# Fitting a nanobody to a strand and loop of a secreted protein

The surface this nanobody covers on its target, a secreted protein, consists of a beta strand, a neighboring loop and a stretch near the N-terminus. Every effect on binding described here comes from a calculation on a modelled structure, not from an experiment.

Target sequence: MKRVVFLLGIFISTASNAQSITTHRYNCGEFRLEMIENSMSKINGEFVTSQKIAALGSGGMKMDMTLMPASNGKMYGFEYIHPDGSKKRWLNVELIRRDMDAPRLIGSFDCKKISD

Starting nanobody: QVQLVESGGGVVQPGRSLRLSCAASGSTSSTTVMGWYRQAPGKQRELVASIKSSGKKINYADSVKGRFTISRDNSKNTMYLQMNSLKPEDTAVYYCYAMFRYIPGPNNFEETFYWGQGTQVTVSS

Backbone model:
Amino acid sequence: MKRVVFLLGIFISTASNAQSITTHRYNCGEFRLEMIENSMSKINGEFVTSQKIAALGSGGMKMDMTLMPASNGKMYGFEYIHPDGSKKRWLNVELIRRDMDAPRLIGSFDCKKISD
Amino acid sequence: QVQLVESGGGVVQPGRSLRLSCAASGSTSSTTVMGWYRQAPGKQRELVASIKSSGKKINYADSVKGRFTISRDNSKNTMYLQMNSLKPEDTAVYYCYAMFRYIPGPNNFEETFYWGQGTQVTVSS
């Protein structure tokens, strides 16, 4: 055990800080959002097809995601918003149609953090 | 735009090794995170491993710890996945991904994630 810790410290010089992947989970209405450290997020268990994060001050963020397509064949846009200094966070959801005009707004859903 | 090209996939017997490569190219100079996902037939994609540009923060899925090693050559902007002791359960399409950060204005940044097109790894007896 002590040698393994030293070996983790030593051969971690090649694979430093090999550790479990941190995930934060939220329920946003009918959508479960999983934010995975240094990775694309999941919506209802599916990895998003695109993701863009923008800072909102020092502690907040906006995250734009798409499922194009989702496993059900439909296309979705998601906008997660967590303002700086706020306890509130929410997910805006729309259905996107490739051959039609304007997307269909599904809704805006408060997000509540869930434990692992 | 960032382009990611995977290579090194193939068909191998259980217990053998493969080395995957992912070359990142584009109009900008830095990816902050690179990593690998895989998707087995009939399953959802799963995160396999990730590495920061510094080489200091490395994450592995529990199912591959001790068998897979991720590494990065910043001079070539290329990431590698050494896959040892391969099992049939490792059969999947392996996708490279990269996170790119840029600063469009003062006190702001954006991070955009890109997928590669995937490379097939098949482990069968």

Numbering runs sequentially along each chain, without an antibody scheme. Initially, the binder's CDR3 loop pairs backbone to backbone with target Q51, I53 and A55, while several parts of the binder meet the target's E37–M40 loop. Each step alters the template, meaning the best design so far. Residues belong to the binder unless marked as the target's.

## The CDR2 edge and CDR3

Step 1. What does I58E do in CDR2?

Result: Predicted affinity falls. I58 only grazes target S16, A18 and Q19. With glutamate there, the binder cannot be placed reliably, so contacts offer no explanation. I58 stays.

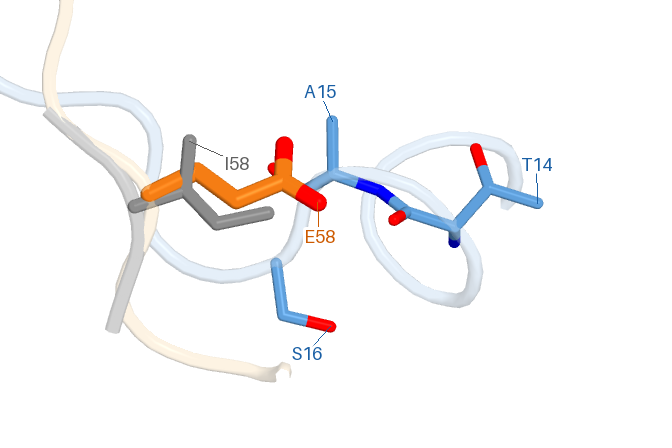
I58E overlaid on the earlier pose near target T14, A15 and S16, with the old side chain gray, the new one orange and target residues blue. Each close-up shows one of several predicted models, with close polar atoms joined by dashes; the description keeps to bonds found in a majority of the models.

Step 2. How does Y97A fare at the base of CDR3?

Result: It scores far above the template and replaces it. Y97's hydrogen bond to the target N38 backbone disappears, as does Y37's to target M40, and alanine makes no lasting contact. However, binder K52 now rests against target N38, and W115 hydrogen-bonds to the target V48 backbone. Removing the ring may let the surrounding surfaces settle together.

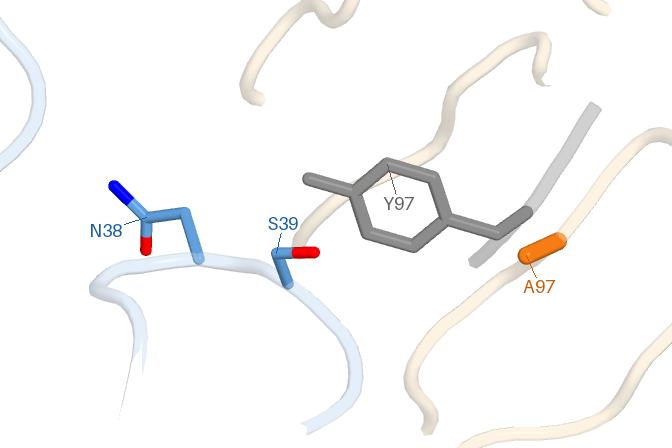
Y97A beside target N38 and S39.

Step 3. What happens when E110D shortens an acidic side chain in CDR3?

Result: The change is expected to hurt and is dropped. E110 lies against target K52 and A54, forming a salt bridge with the lysine. Aspartate still touches that lysine but loses the bridge, probably because it is one carbon shorter.

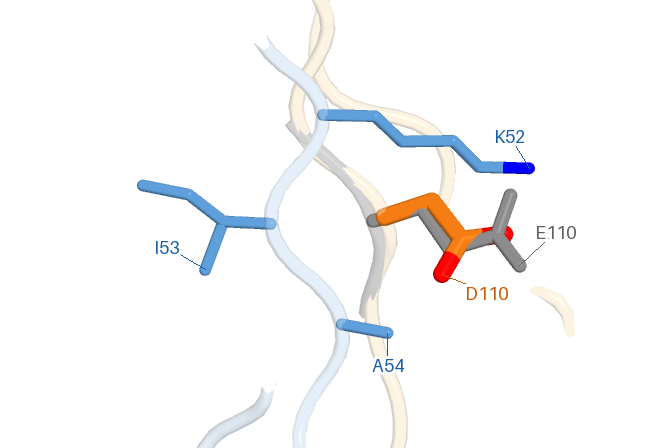
E110D with target K52, I53 and A54.

Step 4. What about F113L, further along CDR3?

Result: The calculation disfavors it, so F113 remains. Phenylalanine contacts target N38, S39, M40 and Q51 and pairs with the glutamine's backbone. Leucine retains only target M40. The binder shifts, gaining framework contacts while F109 loses hold of target A55. A broad aromatic ring seems to steady this region.

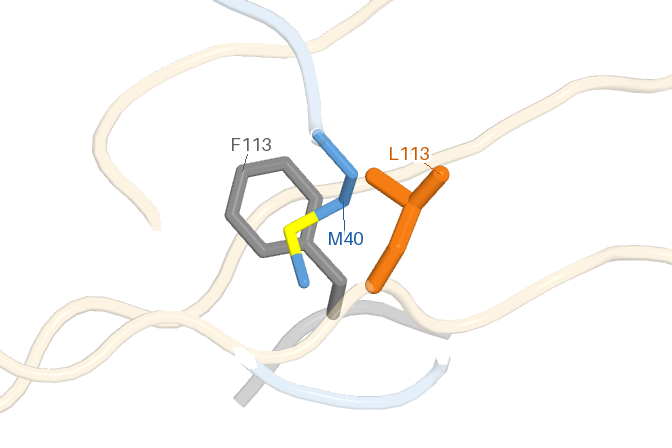
F113L near target M40, with the old binder overlaid on the new pose.

## Around the target's E37–M40 loop

Step 5. How do K57F and I58V perform together in CDR2?

Result: Predicted affinity falls sharply, and neither is kept. The old residues merely brush target S20 and Q19. F57 now leans on target Q19, and V58 forms backbone hydrogen bonds with target N17, A18 and Q19. These added contacts do not explain the loss, which cannot be assigned to either change alone.

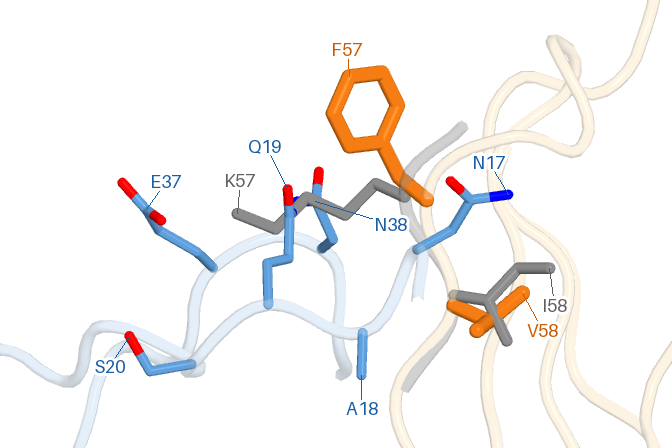
K57F and I58V with target N17–S20, E37 and N38.

Step 6. What does V33F do in CDR1?

Result: It is predicted to impair binding greatly. Valine sits against target N38, and phenylalanine also reaches target S39. The ring may be too bulky for a comfortable fit against this loop. V33 stays.

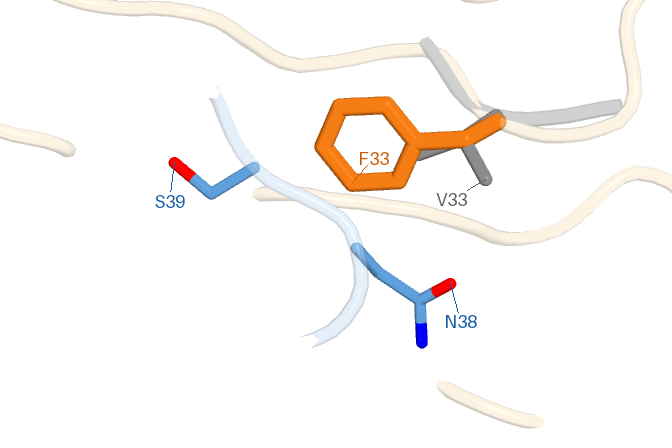
V33F beside target N38 and S39, with the old binder overlaid on the new pose.

Step 7. What comes of adding a hydroxyl through F113Y?

Result: Predicted affinity is about level, and the template stands. Tyrosine preserves the backbone pairing with target Q51 and most of the packing, trading target N38 for I53. This fits the idea that the aromatic ring is what counts.

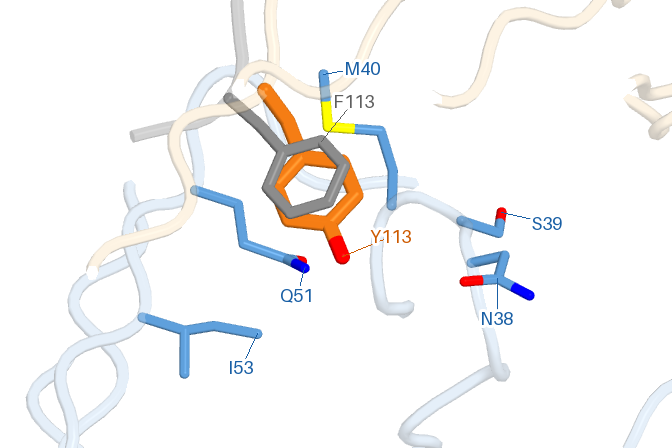
F113Y among target N38, S39, M40, Q51 and I53.

Step 8. How does S50R fare in CDR2?

Result: Predicted affinity rises, and R50 joins the template. Serine has no consistent target contact. In a shifted pose, arginine lies along target I21 and hydrogen-bonds to the backbone of target E37 and N38. Its length and hydrogen-bond donors plausibly suit the loop's carbonyls. M99 also takes over from binder K52 against target N38.

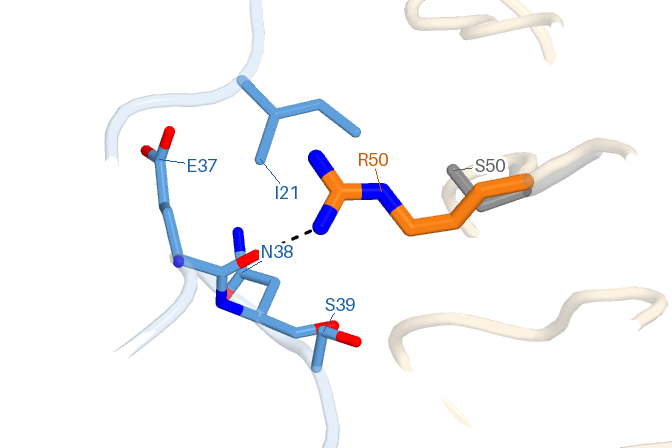
S50R with target I21, E37, N38 and S39.

Step 9. What if M99H puts a polar ring in CDR3?

Result: It scores about the same, so M99 stays. Both side chains rest on target N38. Nearby, R50 replaces Y37 as a hydrogen-bond partner of target S39 and loses its bond to target N38, exchanges that may cancel out.

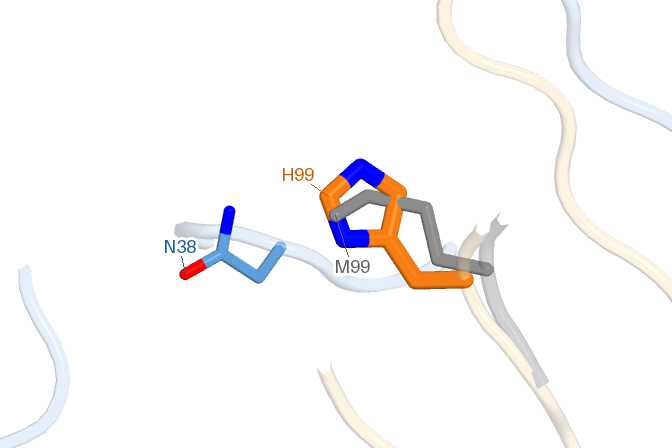
M99H beside target N38.

## Along the target strand

Step 10. What does F109Y do in CDR3?

Result: The calculation favors it, and it is carried forward. Both rings cover target I53 and A55, with the same backbone pairing to the alanine. Elsewhere, F113 gains target I53 and R50 loses its bond to target N38. The hydroxyl has no evident partner, so the gain remains largely unexplained.

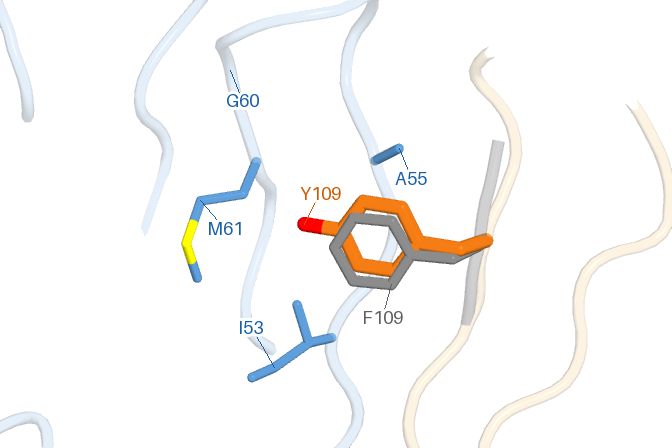
F109Y with target I53, A55, G60 and M61.

Step 11. What happens when V33E in CDR1 accompanies E110D?

Result: The pair scores far below the template and is discarded. E33 still touches target N38, now with a charged side chain. D110 loses the salt bridge to target K52 and only skims target I53 and A54. This step alone cannot divide the cost between them.

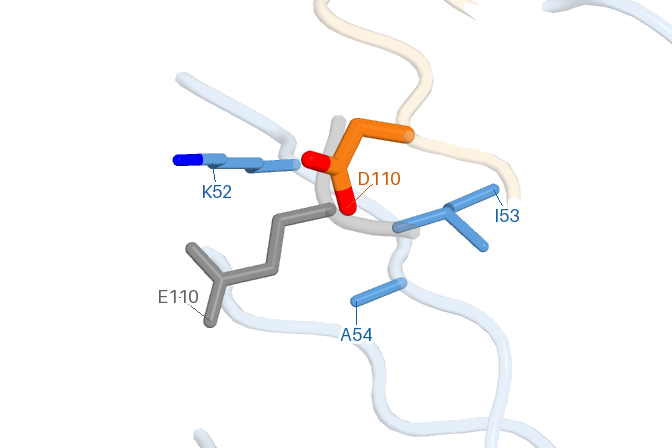
E110D near target K52, I53 and A54.

Step 12. How does N107D, which adds a charge to CDR3, perform?

Result: It is predicted to impair binding, so N107 remains. Either residue touches target S58. R50 regains its bond to target N38, while F113 loses target I53. A charge without a complementary partner may be costly here, though the contacts do not settle it.

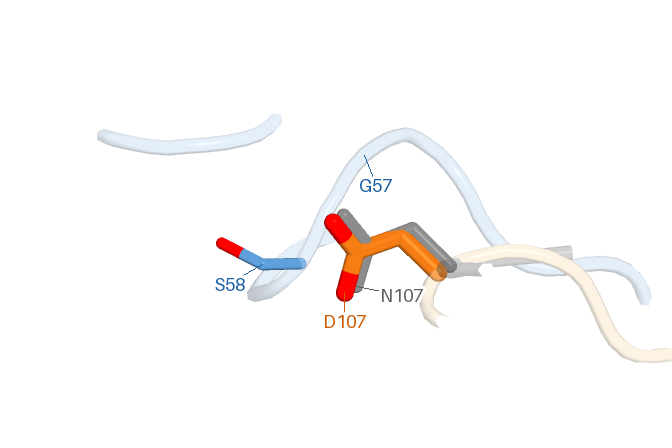
N107D beside target G57 and S58.

Step 13. What does the large ring of E111W do in CDR3?

Result: Predicted affinity falls, and E111 stays. Tryptophan keeps the backbone pairing with target I53 and adds packing against target I53 and A55. Y109 loses its packing on those same residues, suggesting that the rings compete for one surface.

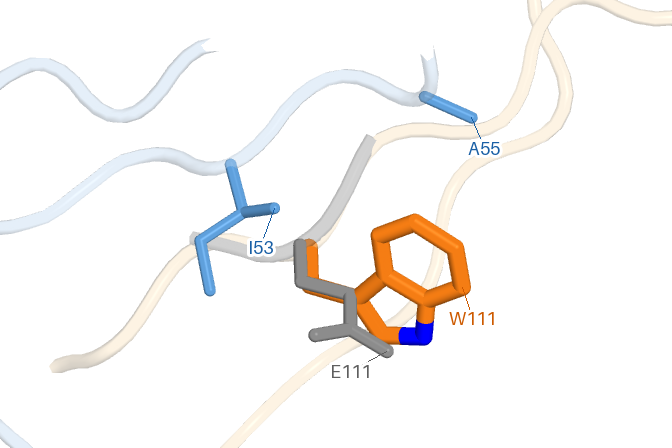
E111W with target I53 and A55.

Step 14. How does E110D fare alone on the current template?

Result: It is disfavored and set aside. The salt bridge and packing with target K52 vanish, leaving only glancing contact with target I53 and A54. The loss is smaller than in step 11, which uses the same template, implying that V33E adds its own cost there.

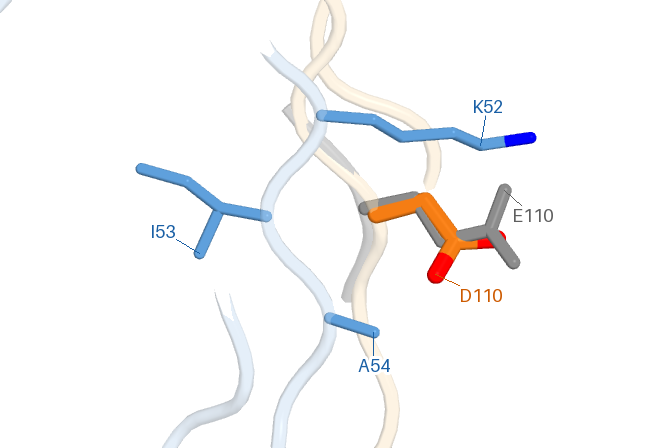
E110D alongside target K52, I53 and A54.

## Across the loop and strand

Step 15. What follows from R50Y in CDR2?

Result: It is expected to hurt, so R50 stays. Tyrosine touches and hydrogen-bonds to target N38, but gives up arginine's contacts with target I21 and the E37 backbone. M99 also loses target N38. A rigid ring apparently cannot span the site as arginine does.

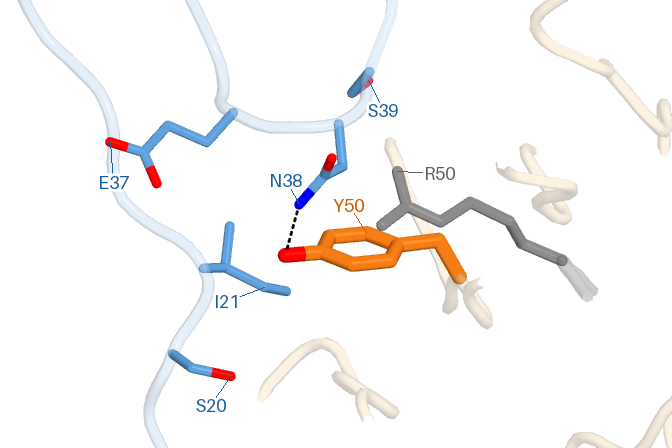
R50Y with target S20, I21 and E37–S39.

Step 16. How does E111Y compare with the template?

Result: It scores below it and is dropped. Backbone pairing with target I53 persists, but as tyrosine settles on that residue, Y109 comes off it. N59 also loses a hydrogen bond to target Q19. As with tryptophan, competition between rings is a plausible cause.

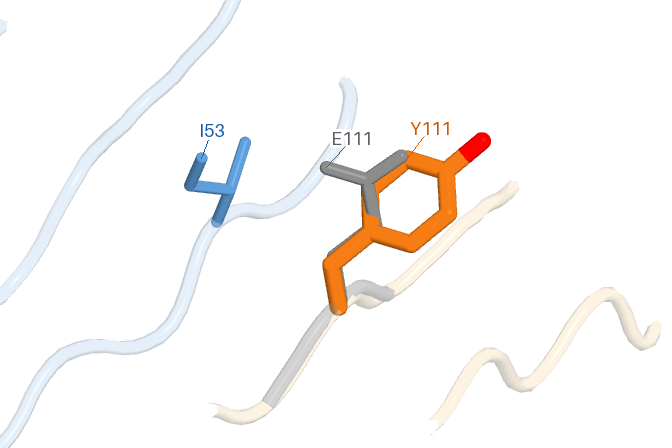
E111Y beside target I53.

Step 17. What do T112L and F113Y do together in CDR3?

Result: They are predicted to improve binding, and both enter the template. T112 hardly reaches the target, whereas leucine lies against target K52, probably along its hydrocarbon stem. Y113 keeps all of phenylalanine's contacts, and R50 takes over Y37's bond to target S39. The neutral outcome of F113Y in step 7 points toward leucine, but that template differs, so the credit stays with the pair.

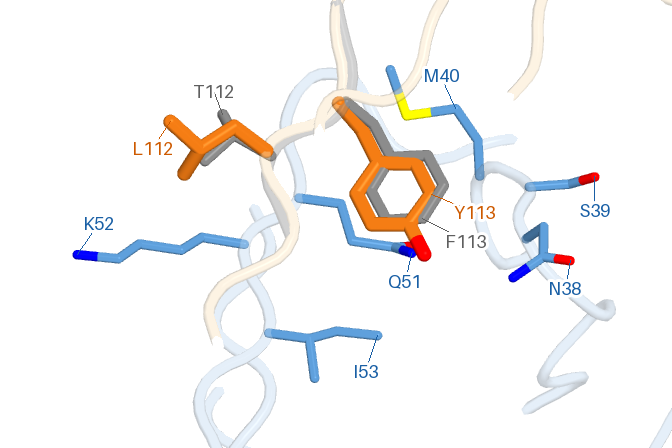
T112L and F113Y with target N38–M40 and Q51–I53.

Step 18. What happens with R50H in CDR2 plus Y114V in CDR3?

Result: Predicted affinity falls steeply, and neither is adopted. Histidine touches target I21 and N38 but lacks arginine's hydrogen bonds to target E37 and S39. Position 114 only grazes target M40 either way, while M99, L112 and Y113 each lose packing. The missing bonds may matter, but the two changes are not tested separately.

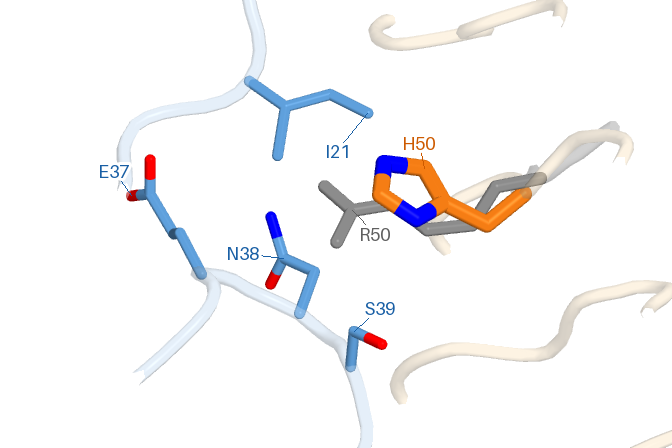
R50H with target I21, E37, N38 and S39.

## What this target wants from a binder

The best design carries S50R, Y97A, F109Y, T112L and F113Y. It scores far above the starting nanobody, and its interface is modelled with confidence.

Final sequence: QVQLVESGGGVVQPGRSLRLSCAASGSTSSTTVMGWYRQAPGKQRELVARIKSSGKKINYADSVKGRFTISRDNSKNTMYLQMNSLKPEDTAVYYCAAMFRYIPGPNNYEELYYWGQGTQVTVSS

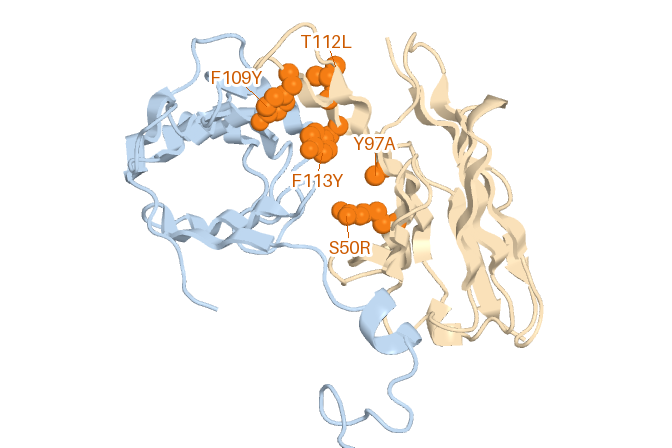
The whole final complex, with the target pale blue, the binder pale orange and side chains that differ from the start as orange spheres.

Along the target strand, the predictions favor backbone pairing through binder positions 109, 111 and 113. They prefer tyrosine at 109, glutamate at 110 to reach target K52, and an aromatic ring at 113 spanning strand and loop. Leucine at 112 is favored together with Y113.

At the target loop, they favor arginine's reach and hydrogen bonds at 50, compact valine at 33 and small alanine at 97. Position 99 accepts methionine or histidine.

They argue against aspartate at 107 or 110, leucine at 113, rings at 33, 50 or 111, glutamate at 33 or 58, and the K57F and I58V pair. Extra contacts alone are a poor guide to predicted affinity, especially when they displace a neighbor's.